An isoleucine sits just ahead of a beta strand in the target, a lipocalin-like domain-containing protein from Aquimarina, and the starting design, a 69-residue minibinder, gathers several side chains around it. Every structure and binding outcome here comes from computation, not experiment.

Target: MKKLMAVLIVVLLASCNATQQAHNKTVISAKKTLKGEWSLDKITYDRSGIFDVNLYGDASAECFTGSTWKFIPNNNTGTYAVNQSSCTSTGARNFRFTIPKPEANGEYSFMFKPINAKKKSTNNNAGYRMALQHLDDATMTWAMTVSLEGKPFVITMNFNKL

Starting binder: DLEEIRYIIPTLAINPNGVYILKVNKPEDAKEVKVSMKREGDTITVTISVKSKDGKEKEYKLTIFVAPP

Predicted starting complex, target first:
């Protein structure tokens, strides 16, 4: 009977190591994989309800659906374009970003900041912390957590590589 | 307008990172409720569209003054 308990503990420890190796591989490749163009195709929330969400002080989340994003990791800049013609402010915007890195809690995060064409902040040096939940050659998932009614509200952005 | 607004409770959260979240409840007699907001300077215009179960649709506009910090 005691021998069955020891076997169970060993199996649990081996599972933790596999997860850590997957995280390290993702971080090592993030700069190279992020480079290029992406489409933001889906934005979801971690709770149900009737919401309107404005992102980055720019436009509604609905307007960001179908937006196209270009990342230039070598100089930490990029652009995104709001493409829906029904939105009031279409066209390209500039941003800076940091290369995703691991945090102490095992989460991968990066910072995103709107800038003008002269690389100066357009929003009082405001930056947005993002959790990188997934990145491979085909898809990327960002998560941003904000407070709503004193509780976490998670906004998830799903990208596809162009 | 005022009596119908009594049943719709908008909640606006202004996050320090510049994310604005407007949440609205759905009354029992409504089939569908849609919300949007637009900020212009120190004001936020909230538009609430309610489609009742009998198919009629009403639109409500609220202006909220956001005090400067």
């Amino acid at each position: 009977m005691k021998k069955l308990m020891a076997v169970l503990i060993v199996v649990l420890l081996a599972s933790c190591n596999a997860t850590q190796q997957a995280h390290n591989k993702t971080v090592i490749s993030a700069k190279k994989t992020l480079k290029g163009e992406w489409s933001l195709d889906k934005i979801t929330y971690d709770r149900s309800g009737i919401f309107d969400v404005n992102l980055y002080g720019d436009a509604s989340a609905e307007c960001f659906t179908g937006s196209t994003w270009k990342f230039i990791p070598n100089n930490n800049t990029g652009t995104y374009a709001v493409n829906q013609s029904s939105c009031t402010s279409t066209g390209a915007r500039n941003f800076r970003f940091t290369i995703p890195k691991p945090e102490a809690n095992g989460e991968y995060s990066f910072m995103f900041k709107p800038i003008n064409a002269k690389k100066k902040s357009t929003n009082n040096n405001a930056g947005y912390r993002m959790a990188l939940q997934h990145l491979d050659d085909a898809t990327m998932t960002w998560a941003m957590t904000v407070s709503l009614e004193g509780k976490p509200f998670v906004i998830t952005m799903n990208f596809n590589k162009l | 307008d005022l009596e119908e607004i009594r049943y719709i409770i908008p909640t606006l959260a202004i996050n320090p990172n510049g994310v604005y979240i407007l949440k609205v409840n759905k009354p029992e007699d409504a089939k569908e409720v849609k919300v949007s907001m637009k900020r212009e300077g120190d004001t936020i215009t909230v538009t609430i569209s309610v489609k009742s179960k009998d198919g009629k649709e009403k639109e409500y506009k609220l202006t909220i003054f956001v005090a400067p910090p």

That isoleucine is target Ile50. The binder's second strand pairs with the target backbone between Ile50 and Gly57, while its first and third strands add contacts. Each mutant is made from the best design so far and compared with it.

Q: Would Val24Asn be a step backward for this binder?

A: Yes, predicted binding worsens. Binder Val24, in the loop after the second strand, lies against target Ile50 and shares a backbone hydrogen bond with it. The mutant cannot be placed reliably, perhaps because a polar amide is a poor partner for isoleucine.

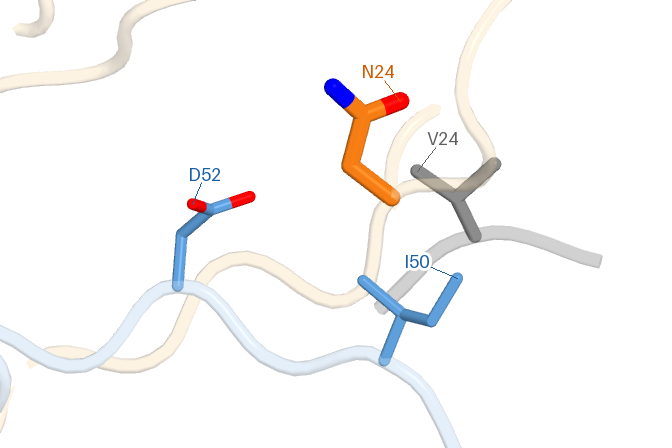
Val24Asn, with the old side chain gray, the new one orange, and target Ile50 and Asp52 blue. Each close-up shows one of several predicted models, with close polar atoms joined by dashes; the text counts only contacts that most of the models share.

Q: If Asn15Met and Ser36Leu were made, would binding suffer?

A: Yes, it is predicted to suffer. Binder Asn15, on the first strand, rests on target Val146, and Ser36, on the third, only grazes target Asp52. With both made larger and hydrophobic, no convincing complex emerges, and either change could be responsible.

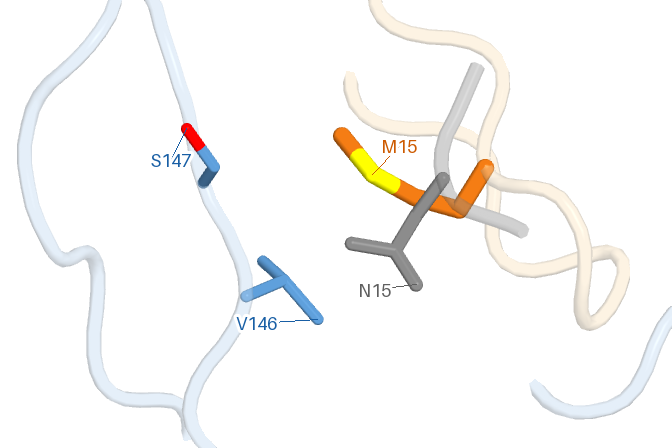
Asn15Met near target Val146 and Ser147.

Q: Briefly: Leu22Ile with Val35Ile, and binding?

A: The pair improves predicted binding and is carried forward. Binder residue 22 keeps its backbone hydrogen bond to target Asp52, and residue 35 still meets target Ile50, Phe51 and Asp52. Elsewhere, binder Lys38 reaches target Thr88, and binder Arg39 bonds to the backbone of target Gly57. Isoleucine may steady the strand at 22 or fill more space at 35, but the effects are not separated.

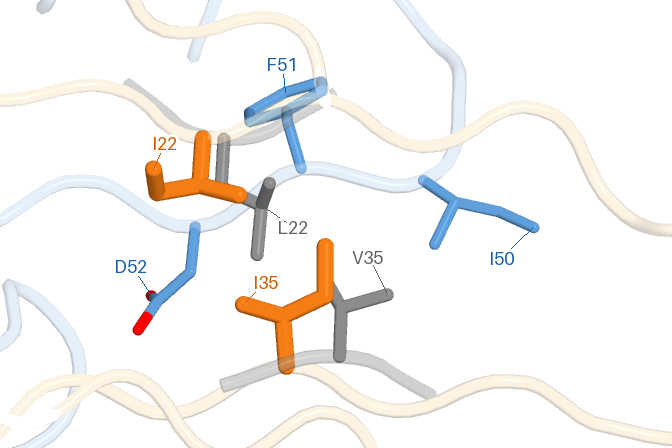
Leu22Ile and Val35Ile with target Ile50, Phe51 and Asp52.

Q: If the binder carried Ile22Arg, would its binding get stronger?

A: No, it is expected to weaken sharply. Binder Ile22 pairs through its backbone with target Asp52, whereas the mutant finds no dependable position. A long, charged side chain may unsettle this stretch of paired strand.

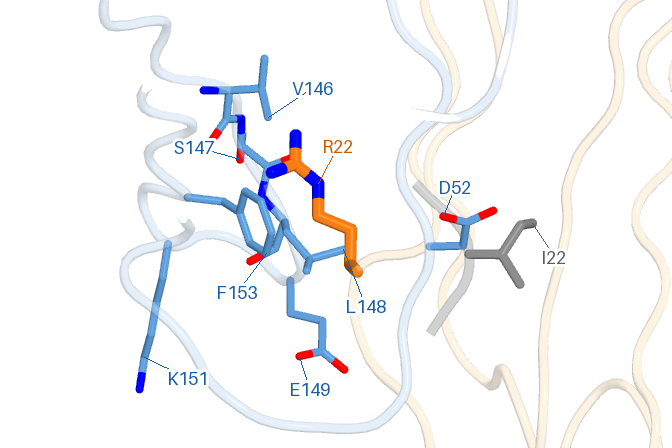
Ile22Arg laid onto the earlier pose, with target Asp52, Leu148, Glu149 and Phe153.

Q: Does Thr11Ile cost us anything in binding?

A: No cost; predicted binding holds. Either side chain at this first-strand position leans on target Glu149, so the added hydrophobic surface finds no new partner. The binder keeps Thr11.

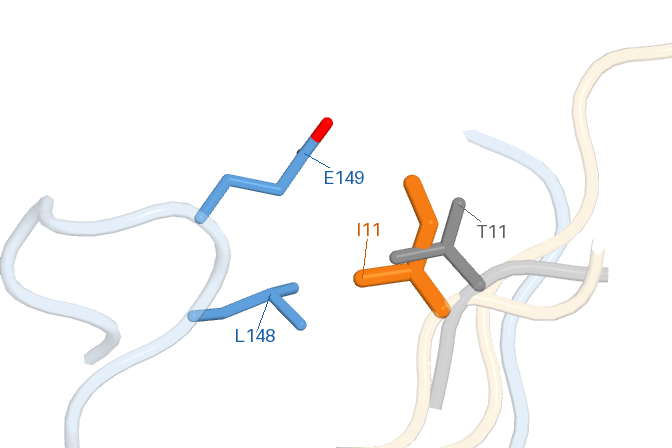
Thr11Ile beside target Leu148 and Glu149.

Q: What is the expected outcome of Tyr20Ser with Val33Ile?

A: Probably unchanged binding, and neither change is kept. Binder Ser20 retains the backbone bond to target Asn54 but loses tyrosine's contact with target Gly57, while binder residue 33 stays against target Ile50. The binder shifts, giving up contacts with target Tyr128 and Leu148 and a backbone bond to Gly57. The contacts do not explain why these losses cost so little.

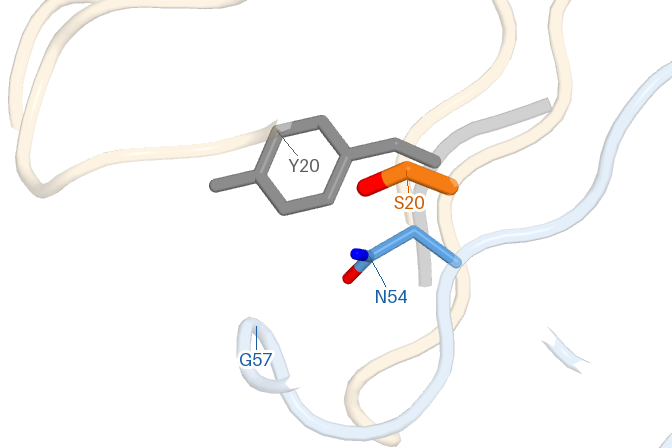
Tyr20Ser with target Asn54 and Gly57.

Q: Would Arg39Val be a step backward?

A: No, it is a predicted step forward, and it is kept. On the third strand, binder Arg39 hydrogen-bonds to the backbone of target Gly57; valine instead nestles against target Asn54 and Gly57. As the binder shifts, its Asn15 and Asn17 gain bonds to the backbones of target Thr145 and Arg129, respectively, though its Gly18 bond to target Gly57 and some packing are lost. A short, strand-favoring side chain may allow a better overall fit.

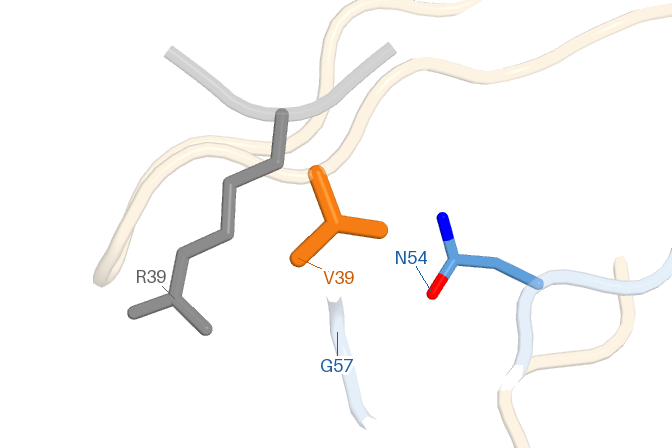
Arg39Val near target Asn54 and Gly57, with the old binder laid onto the new pose.

Q: If Ala13Asn and Gly18Trp were made, would binding suffer?

A: Yes, modelled binding suffers badly. Binder residue 13 stays at the fringe of the interface. Binder Trp18 keeps glycine's backbone bond to target Tyr56 and adds packing against target Tyr56, Asn123 and Tyr128. However, the binder moves: despite gains elsewhere, its Asn15 and Ile21 leave target Val146, and the bond to target Thr145 breaks. The bulky ring may force this move, though it is not tested alone.

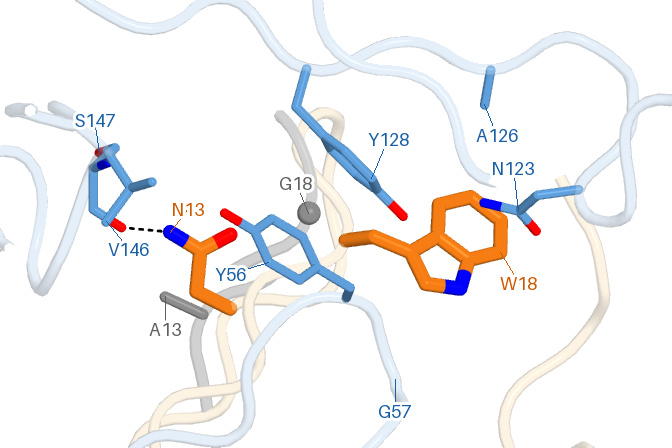
Ala13Asn and Gly18Trp with target Tyr56, Asn123, Tyr128 and Ser147.

Q: Briefly: Asn15Asp and binding?

A: It improves predicted binding and joins the best design so far. Binder Asp15 stays on target Val146 in a shifted pose, without asparagine's bond to the backbone of target Thr145. The negative charge may help, but the contacts do not account for the gain.

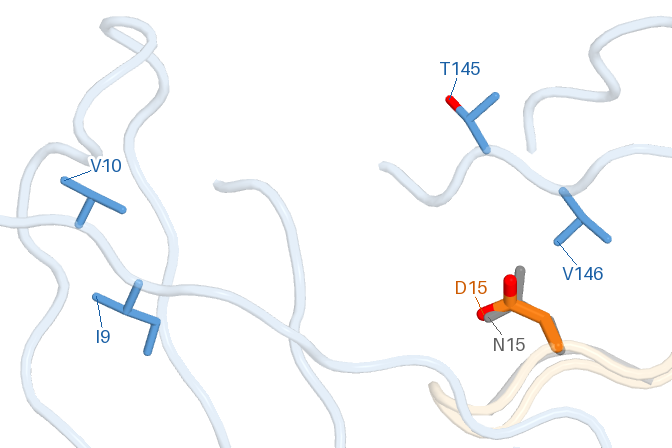
Asn15Asp with target Thr145 and Val146.

Q: If the binder carried Ile21Arg, would its binding get stronger?

A: No, it is predicted to be far weaker. Binder Ile21, on the second strand, sits among target Val53, Val146 and Phe153. The mutant has no trustworthy placement, probably because this hydrophobic patch cannot compensate for burying a charge.

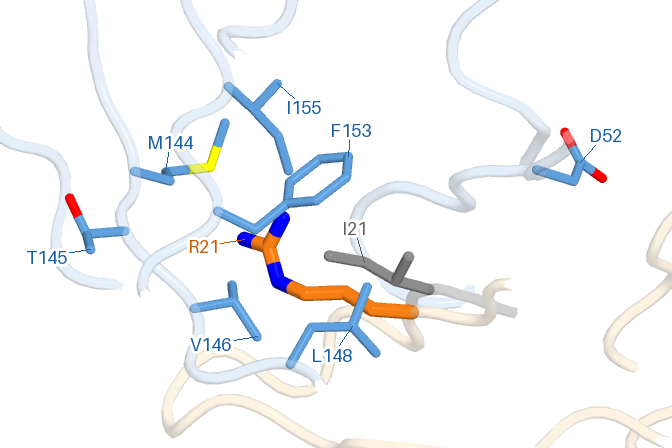
Ile21Arg laid onto the earlier pose, with target Val146, Leu148 and Phe153.

Q: Does Ile35Pro cost us anything?

A: No, computed binding holds, though Ile35 stays. Proline touches target Ile50 and Phe51 just as isoleucine does. Binder Ile22 and Met37 gain contact with target Asp52, and Met37 leaves target Val53. Proline often disrupts strands, but here its compact nonpolar ring seems adequate.

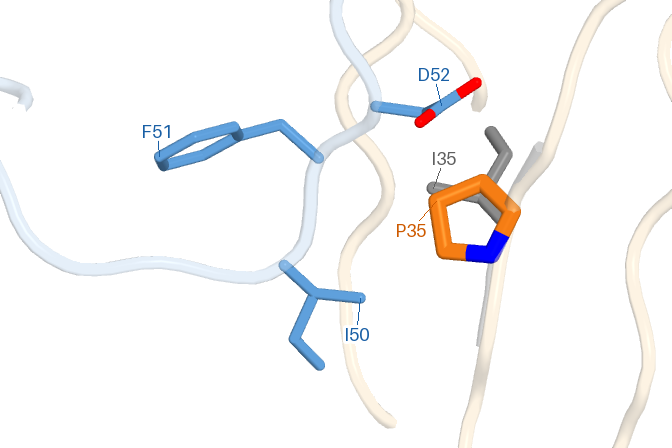
Ile35Pro beside target Ile50, Phe51 and Asp52.

Q: What is the expected outcome of Ile22Tyr with Lys23Met?

A: Probably diminished binding. Binder Tyr22 preserves the backbone bond to target Asp52. Binder Met23 still meets target Phe51 and Leu148 and adds Arg47 and Phe153, but lacks lysine's salt bridge to target Glu149. Binder Ile21 also leaves target Val53. The missing charge pair is a plausible cause, although the tyrosine may contribute.

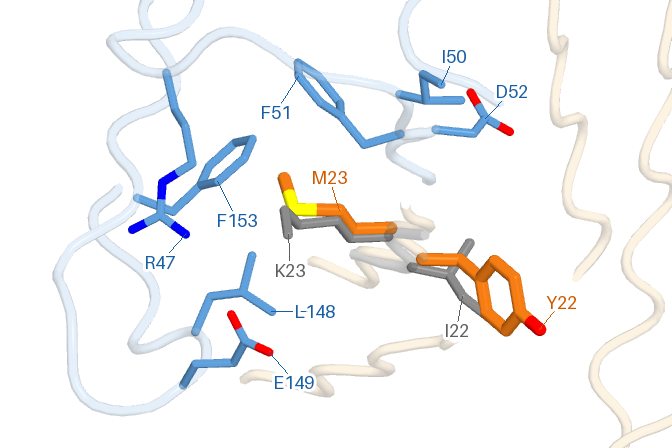
Ile22Tyr and Lys23Met with target Arg47, Phe51, Asp52 and Glu149.

Q: Would Thr11Ile, made on the present design, be a step backward?

A: No, the prediction is more like standing still, and Thr11 again stays. Binder Ile11 keeps the contact with target Glu149 and adds target Leu12, while the shifted binder also meets target Met5, Val10 and Leu13. Touching this hydrophobic N-terminal stretch brings no apparent benefit.

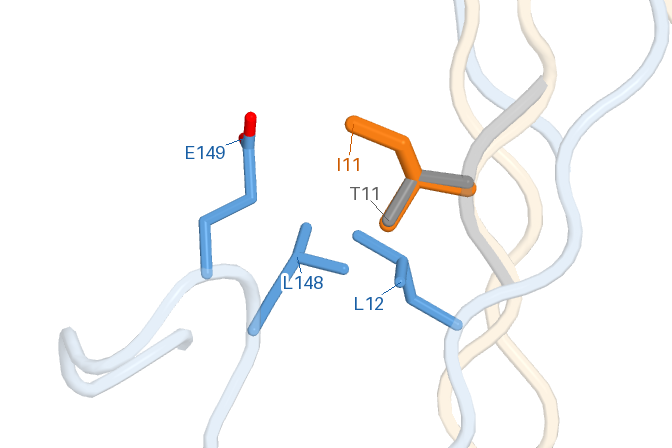
Thr11Ile near target Leu12, Leu148 and Glu149, with the old binder laid onto the new pose.

Q: If Val33Trp and Met37His were made, would binding suffer?

A: Yes, predicted binding falls steeply. On the third strand, binder Val33 touches target Ile50, while binder Met37 makes a backbone hydrogen bond to target Asp52 and lies across target Val53 and Asn54. The mutant yields no reliable complex. Crowding by tryptophan or a poor fit of the more polar histidine could each explain this.

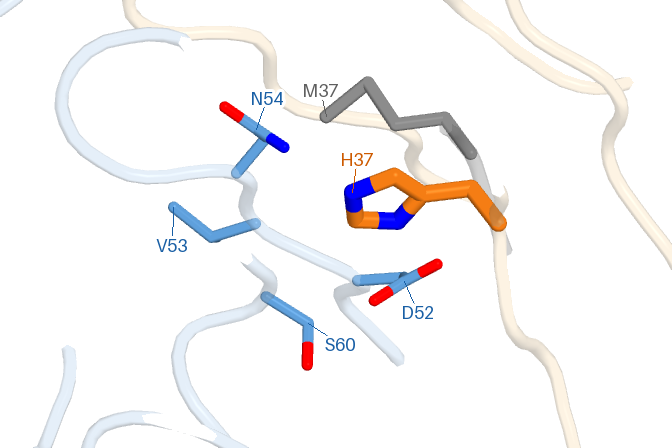
Met37His with target Asp52, Val53 and Asn54.

Q: Briefly: Met37Asp and binding?

A: It greatly impairs predicted binding. Methionine's contacts along target Asp52 to Asn54 vanish, and aspartate makes no lasting replacement. The binder shifts and loses its bonds to target Arg129 and Tyr56. A short carboxylate probably packs poorly here and may be repelled by target Asp52.

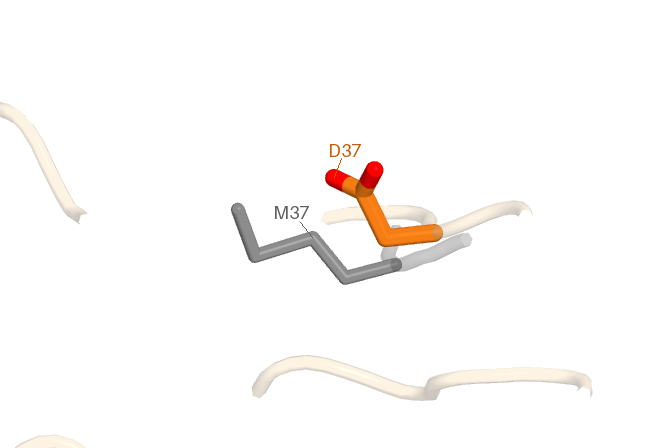
Met37Asp with the old binder laid onto the new pose, and no target residue near enough to draw.

Q: If the binder carried Val19Arg, would its binding get stronger?

A: No, modelled binding is much weaker. Binder Val19, on the second strand, fits against target Met144, Val146 and Ile155. Arginine finds no stable partner, and the binder sits differently altogether, suggesting that this nonpolar surface cannot accommodate a long, charged group.

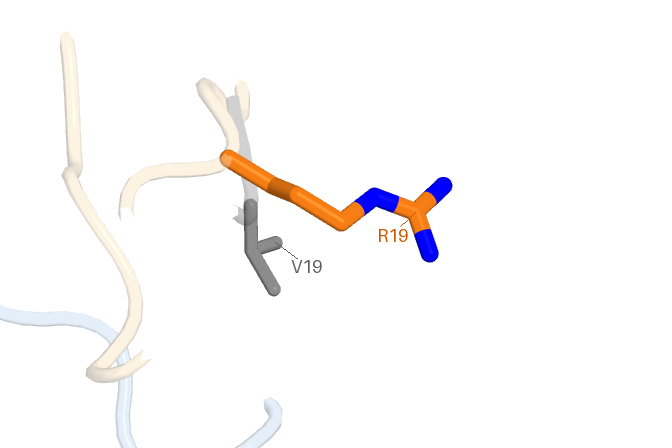
Val19Arg with the old binder laid onto the new pose, and no target residue within drawing range.

Q: Does Ile35Phe cost us anything?

A: Yes, a great deal of predicted binding is lost. Phenylalanine retains contact with target Ile50 and Phe51 and adds Asp52. However, binder Met37 leaves target Val53, and binder Ile21 replaces Lys23 against target Leu148. Since valine, isoleucine and proline are all tolerated here, the aromatic ring is probably too large.

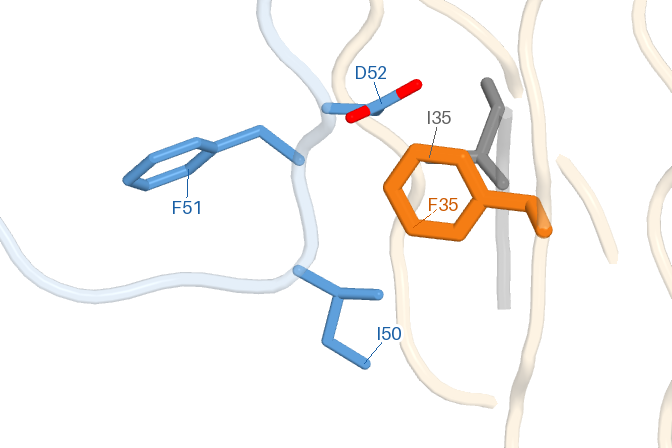
Ile35Phe with target Ile50, Phe51 and Asp52.

Q: What is the expected outcome of Asp15Thr?

A: Probably diminished binding. Threonine still touches target Val146, but binder Asn17 loses its hydrogen bond and packing with target Arg129. Aspartate also outperforms asparagine here, so its charge may help position the neighboring loop.

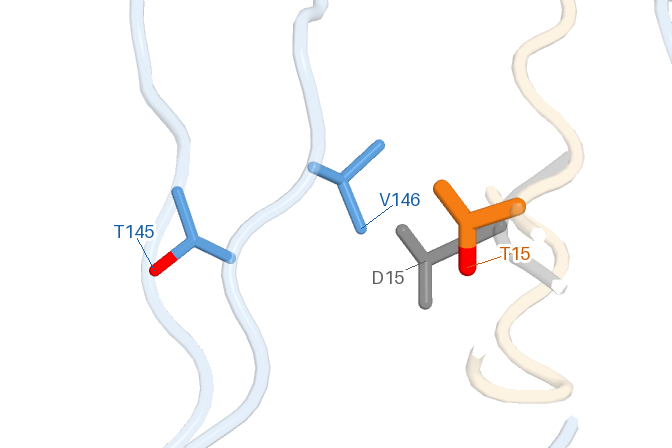
Asp15Thr near target Thr145 and Val146, with the old binder laid onto the new pose.

Q: Would Pro16Leu be a step backward?

A: Yes, predicted binding worsens. Either residue in this binder loop only brushes target Gly127 and Tyr128, so the contacts offer no explanation. Proline's rigidity may help shape the turn between the first two strands.

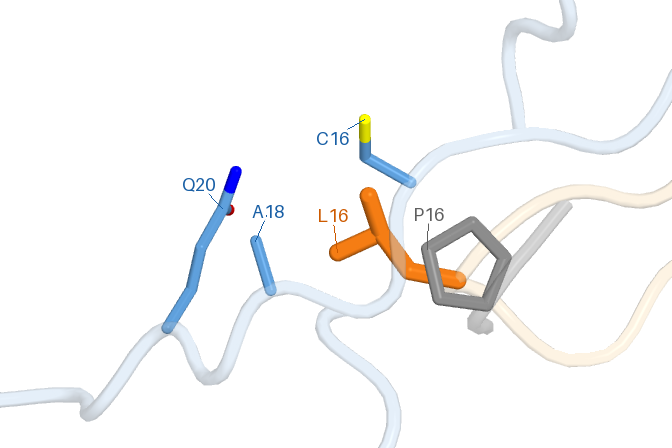
Pro16Leu with target Cys16, Ala18 and Gln20, and the old binder laid onto the new pose.

The best design overall carries Asn15Asp, Leu22Ile, Val35Ile and Arg39Val. Its interface is modelled with confidence, and it is predicted to bind far better than the start.

Final binder: DLEEIRYIIPTLAIDPNGVYIIKVNKPEDAKEVKISMKVEGDTITVTISVKSKDGKEKEYKLTIFVAPP

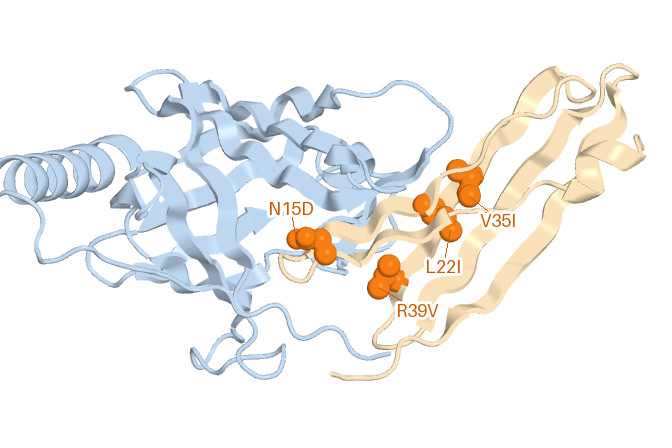
The final complex, with the target pale blue, the binder pale orange, and side chains that differ from the start as orange spheres.

The predictions favor a binder that pairs strand to strand with this target, with binder residues 18, 20, 22 and 24 bonding through their backbones to target Tyr56, Asn54, Asp52 and Ile50. Between them, binder Val19 and Ile21 supply branched hydrophobic side chains for the patch around target Val146, and binder Lys23 offers a positive charge to target Glu149.

Around target Ile50, the favored side chains are compact and nonpolar, as in binder Val24, Val33 and Ile35. Near target Asn54, the models prefer a flexible hydrophobic methionine at binder position 37 and a small valine at 39. At the binder's first turn they prefer Asp15 and Pro16, with Asn17 reaching target Arg129.

They argue against arginine at binder positions 19, 21 and 22, asparagine at 24, phenylalanine at 35 and aspartate at 37. Tryptophan at 18 or 33 and removal of the charge at 23 are also suspect, though each is seen only alongside another change. Added contacts alone do not ensure better predicted binding, especially when they displace existing ones.